# Fitting a minibinder to ribosomal silencing factor RsfS

This site on ribosomal silencing factor RsfS mixes aromatic rings and leucines with charged side chains and exposed loop backbone. A binder has to cover the nonpolar surface while supplying partners for the polar groups it takes away from water. All structures and binding changes here are predictions, not measurements.

Target sequence: MSELLNLVRHTLEEKLAENIVTIDIRNVNAYTDYYVICTAKNPRHANSLVEFVEKEVTKNGFDVRLREGERESTWVLIDINEVVVHIFTEDARNTYRLEALWADQPQETL

Starting minibinder, 79 residues: MDEETYRKLKRAMLRAQKRYLENGDVEETVEELIEEMEEEGIDPEEVLEVIEKNPNKNFAQGPEEVSKKFKEELEEELQ

The predicted pose of the binder on its target:
Amino acid sequence: MSELLNLVRHTLEEKLAENIVTIDIRNVNAYTDYYVICTAKNPRHANSLVEFVEKEVTKNGFDVRLREGERESTWVLIDINEVVVHIFTEDARNTYRLEALWADQPQETL
Amino acid sequence: MDEETYRKLKRAMLRAQKRYLENGDVEETVEELIEEMEEEGIDPEEVLEVIEKNPNKNFAQGPEEVSKKFKEELEEELQ
């Protein structure tokens, strides 16, 4: 399992992200090996999760390529090359259903 | 395709996926994706070559209808 994937999942769990799901999209996605999807308690928690993830992956020598989503957003993503992290508030996660888009791919709940 | 172009394409695709899930409009999603590719100077022929070399990959990062429409629009630009 990827060192980056383990680092991201551990950081999210340690910082109390909820319902952490990893989707293995290597067989169908041209750009990324894994999506990691989680729920933040509110937009401030989502922003905090983004900051912790960025800090931990950078500290361990990984490069953040893109951060998309405004401050206090209900859906923020972080592109870390082989892993893309998606952080939603609960309502946004239930509304947009990103997991369903990739439902035919292997998924693992942390 | 060089790495810088690949990064720009990936960024455009992640935004398109987000727009699609937010709005549900296939044609608008593909139109905005094509516009972003043009703004970034991404060559549609290069993108089609990558798609054709990887037939089991979803390059639009969306449902099949988005991927099909995207490929159709790229093919039309090269006619």

Each mutant is built from and compared with the parent sequence, the best design so far. Residues belong to the binder unless marked as the target's.

## 1. K18V+L21D

Q: What does K18V+L21D do in helix 1?

A: Predicted affinity falls sharply, and the parent sequence stays. K18 and L21 lie against target W75, with L21 also meeting target L98 and L101. The mutant cannot be placed reliably, plausibly because a carboxylate suits this nonpolar patch poorly.

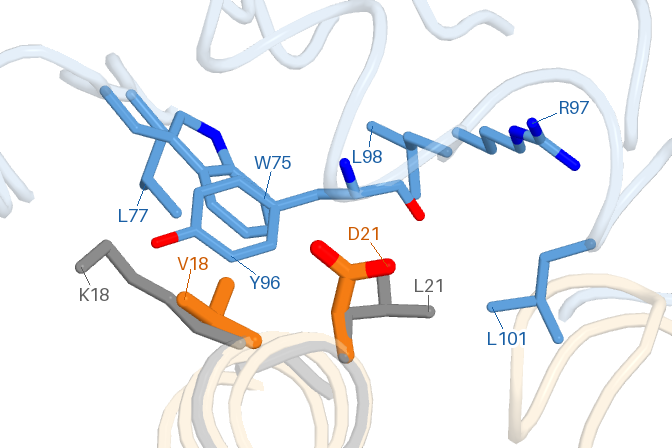
K18V+L21D overlaid on the parent's pose, with old side chains gray, new ones orange and target residues, including W75, L98 and L101, blue. Only one of the repeated predictions is pictured each time, with dashes for its possible hydrogen bonds; the description keeps to bonds found in a majority of the models.

## 2. R7Y+E22Q

Q: How does R7Y+E22Q, removing two charges from helix 1, fare?

A: Computed binding goes up, and this becomes the parent sequence. R7 puts a positive charge beside target R65. Y7 keeps that contact, presumably without the repulsion, and hydrogen-bonds to target N81. Q22 rests on target Y96 just as E22 does.

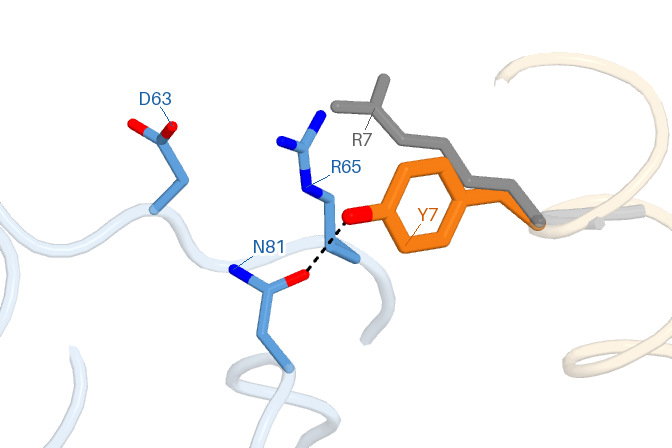
R7Y beside target D63, R65 and N81.

## 3. Q17W+N58M

Q: What follows from Q17W+N58M, in helix 1 and the binder's loop?

A: The pair is predicted to be strongly deleterious and is dropped. Q17 hydrogen-bonds to target Y35 and W102, while N58 pairs backbones with target V28. No dependable pose emerges; tryptophan may be too bulky for glutamine's place.

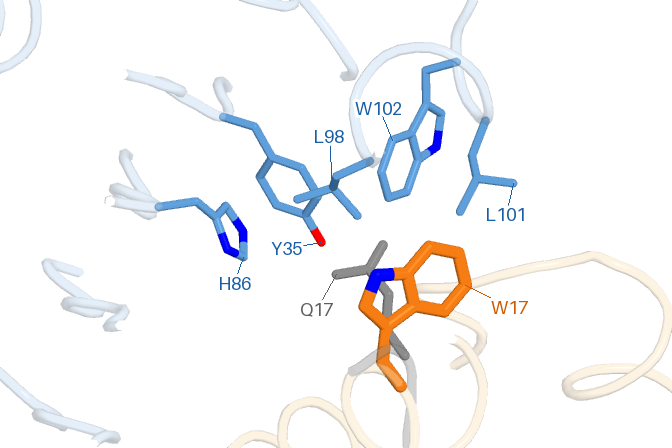
Q17W among target Y35, L98, L101 and W102.

## 4. F59Y+Q61I

Q: How does the loop respond to F59Y+Q61I?

A: The change is predicted to be neutral and is not kept. Y59 gains packing against target Y31 but loses the backbone hydrogen bond to it, and I61 lacks glutamine's bond to target Y35. New contacts elsewhere, including L14 against target V84, may compensate.

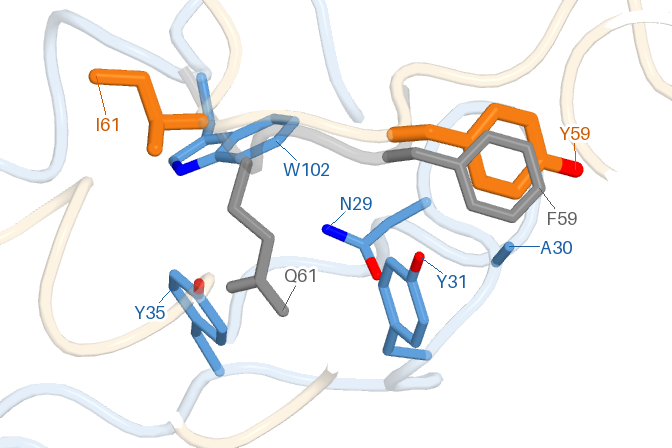
F59Y+Q61I near target A30, Y31 and Y35.

## 5. Q17M+N58A

Q: What happens when Q17M+N58A removes two amides?

A: The modelled interaction gets weaker, so the parent sequence stands. M17 preserves the packing against target Y35, L98 and L101 but neither of glutamine's hydrogen bonds, and A58 makes no lasting contact. Packing alone seems not to replace these polar links.

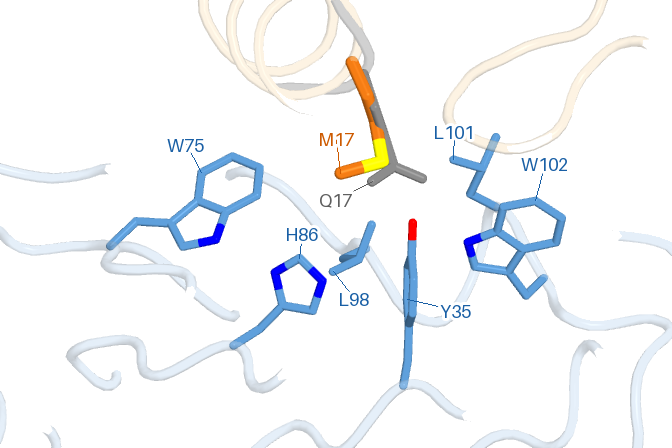
Q17M with target Y35, L98, L101 and W102.

## 6. Q22E+N56D

Q: What is the effect of adding negative charge through Q22E+N56D?

A: Predicted affinity is about unchanged, and the parent sequence remains. Either side chain at 22 lies against target Y96, and loop position 56 only grazes target N27 and V28. Neither new charge forms a salt bridge.

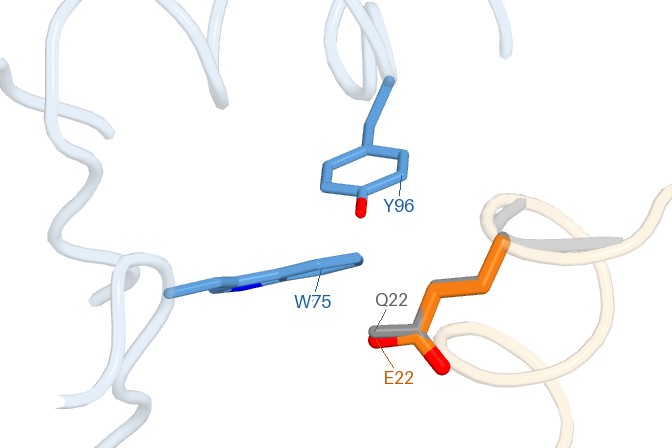
Q22E beside target W75 and Y96.

## 7. Y7R+N58A

Q: How does Y7R+N58A compare with the parent sequence?

A: Computed binding goes down, and the mutant is set aside. R7 loses the hydrogen bond to target N81 and again brings like charge near target R65. A58 keeps its backbone bond to target V28 but no longer reaches target W102. Either replacement could contribute.

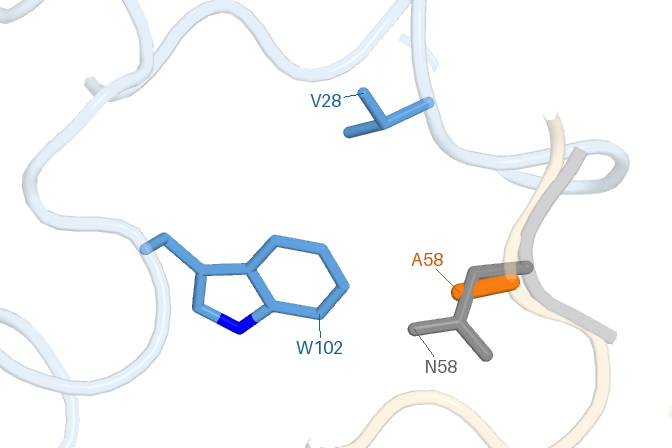
N58A with target V28 and W102.

## 8. Y7D+K10N

Q: What comes of Y7D+K10N in helix 1?

A: It is predicted to be deleterious and is discarded. D7 gains a salt bridge to target R65. However, K10's salt bridge to target D79 becomes a hydrogen bond, and its bonds to target T32 and N81 disappear. The new ion pair apparently cannot repay those losses.

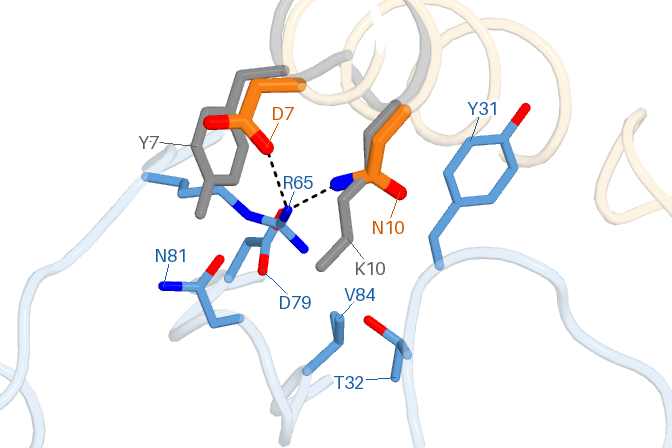
Y7D+K10N facing target T32, R65, D79 and N81.

## 9. Y7M+L9I

Q: Where does Y7M+L9I take the design?

A: Predicted affinity falls, leaving the parent sequence in place. M7 still lies against target R65, and I9, like leucine, against target Y31. The missing hydrogen bonds from Y7 to target N81 and from K57 to target R26 may explain the decline.

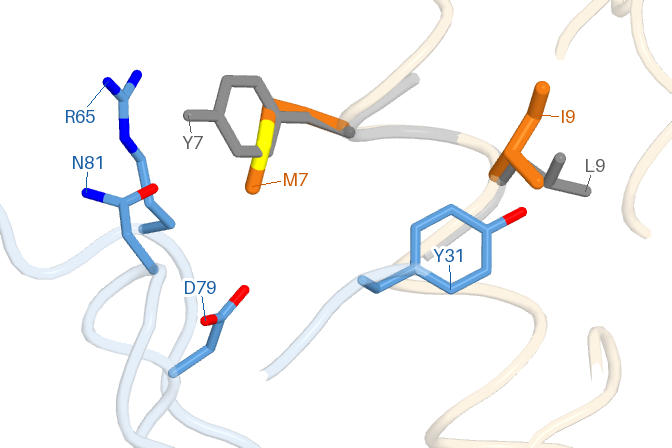
Y7M+L9I near target Y31, R65 and N81.

## 10. L21V+N58W

Q: What if L21V+N58W shrinks one side chain and enlarges another?

A: The modelled interaction weakens, and neither replacement is kept. V21 touches target W75 and Y96 but gives up target L98 and L101, probably for lack of reach. W58 leans on target A30, without the backbone bond to target V28.

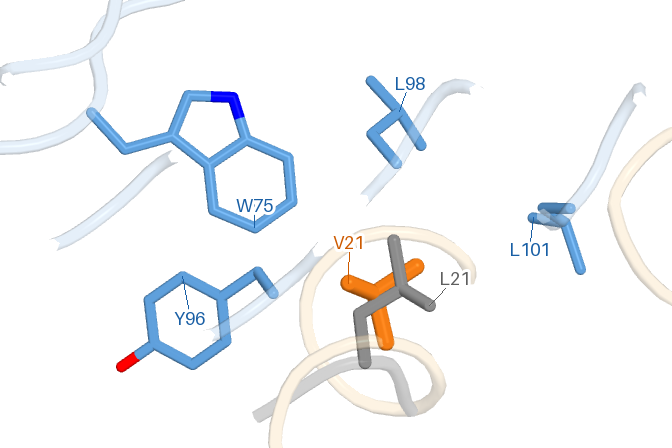
L21V among target W75, Y96, L98 and L101.

## 11. M13S+N56D

Q: What does M13S+N56D do across helix 1 and the loop?

A: Predicted affinity rises sharply, giving a new parent sequence. M13 presses against target Y31, whereas S13 only brushes it; D56 remains peripheral. In the loop, N58 gains a backbone bond to target A30, F59 meets target Y31, and Q61 hydrogen-bonds to target N29. The smaller serine may let the loop settle, though neither replacement is tested alone.

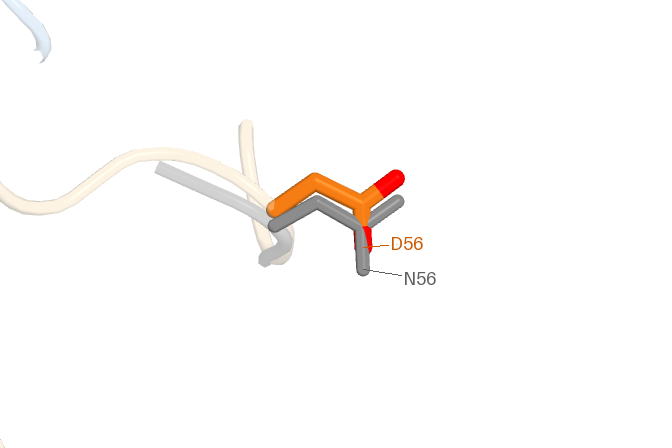
N56D, with no target residue near enough to draw.

## 12. N58S+S67N

Q: How does N58S+S67N, in the loop and helix 4, turn out?

A: Computed binding holds about level, and the parent sequence is retained. S58 keeps the backbone bonds to target V28 and A30, suggesting that they do not require asparagine. Position 67 has no persistent target contact in either form.

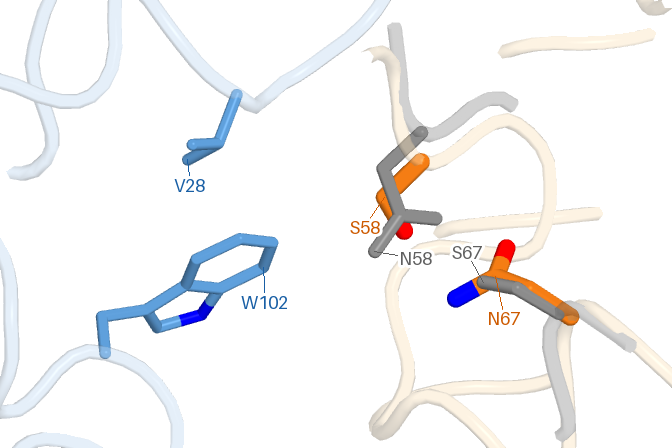
N58S+S67N, with target V28 and W102.

## 13. R11A+S67N

Q: What results from R11A+S67N, in helices 1 and 4?

A: The pair is predicted to be beneficial and enters the parent sequence. R11 lies against target L66, which A11 scarcely reaches, and N67 stays off the interface. S13 now sits more closely against target Y31, but the contacts do not clearly explain the gain.

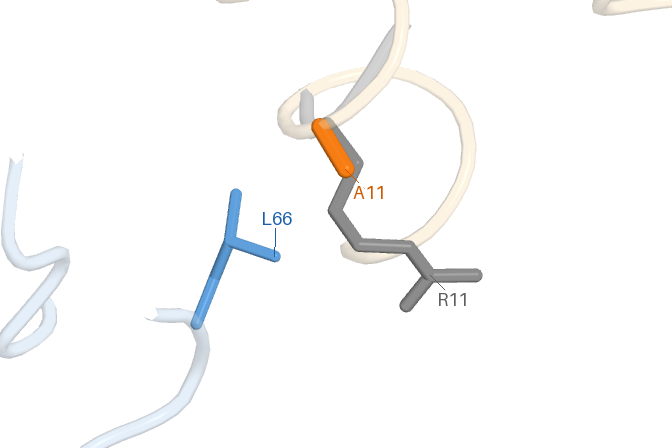
R11A beside target L66.

## 14. L9I+R15Y

Q: How does helix 1 take L9I+R15Y?

A: Computed binding goes down steeply, and the mutant is dropped. I9 loses contact with target Y31. R15's salt bridge to target E68 vanishes, and Y15 instead meets target L101 and the backbone of target Y96 and R97. Y7, K10 and L14 also lose contacts, suggesting that the helix shifts.

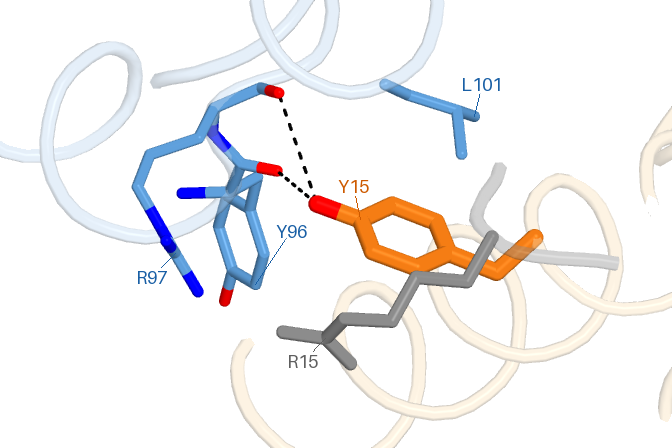
R15Y near target Y96, R97 and L101, with the old binder overlaid on the new pose.

## 15. L9R+F59L

Q: What does L9R+F59L change around target Y31?

A: The modelled interaction gets much weaker, so the parent sequence stays. R9 keeps contact with target Y31 and adds a hydrogen bond. L59 retains its backbone bond to that tyrosine, but both it and S13 stop packing there. The ring may need snug, uncharged neighbours.

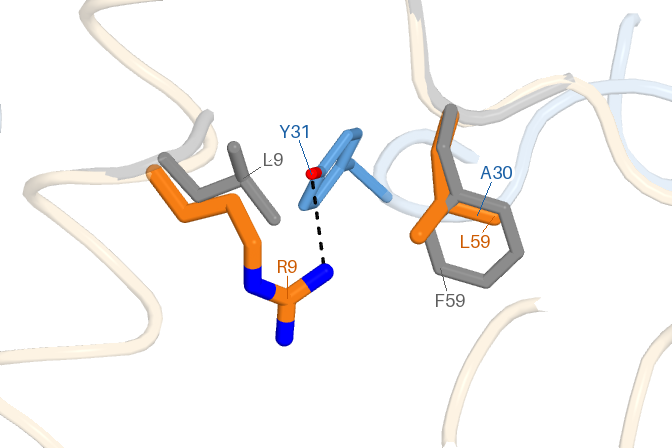
L9R+F59L beside target A30 and Y31.

## 16. S13Y+L21D

Q: What is predicted for S13Y+L21D in helix 1?

A: Predicted affinity falls a long way, and the pair is not adopted. The model finds no trustworthy placement. Tyrosine could crowd target Y31 where serine fits, while aspartate would replace leucine's contacts with target W75 and L98 with a charge.

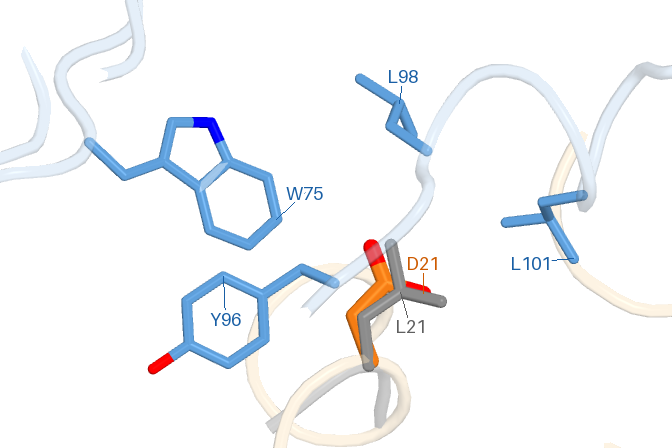
L21D overlaid on the parent's pose, near target W75, Y96, L98 and L101.

## The best design

Mutant 13 is the best overall, with predicted binding far stronger than the start's. It carries R7Y+R11A+M13S+E22Q+N56D+S67N, and its interface is modelled with confidence.

Final sequence: MDEETYYKLKAASLRAQKRYLQNGDVEETVEELIEEMEEEGIDPEEVLEVIEKNPDKNFAQGPEEVNKKFKEELEEELQ

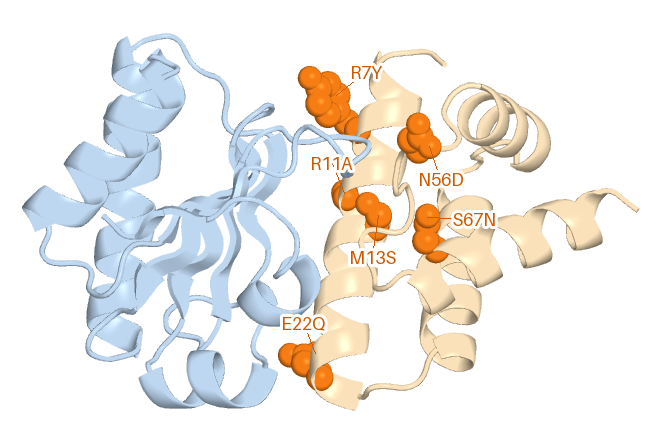
The final complex, with the target pale blue, the binder pale orange and side chains that differ from the start as orange spheres.

## What RsfS wants from a binder

Because the replacements come in pairs, preferences at single positions are inferences. Along helix 1, the predictions favor tyrosine at 7 beside target R65 and N81, lysine at 10 for target D79, and arginine at 15 for target E68. They also favor glutamine at 17, bonding to target Y35 and W102, and leucine at 21 against target W75 and L98.

Around target Y31, the favored arrangement combines Y6, L9 and F59 with a small serine at 13. Asparagine or serine serves at 58, whose backbone pairs with target V28 and A30. Alanine suffices at 11, and 22 accepts glutamine or glutamate.

The predictions argue against positive charge at 7 or 9, aspartate at 21, bulky rings at 13, 17 or 58, and giving up the salt bridges at 10 and 15.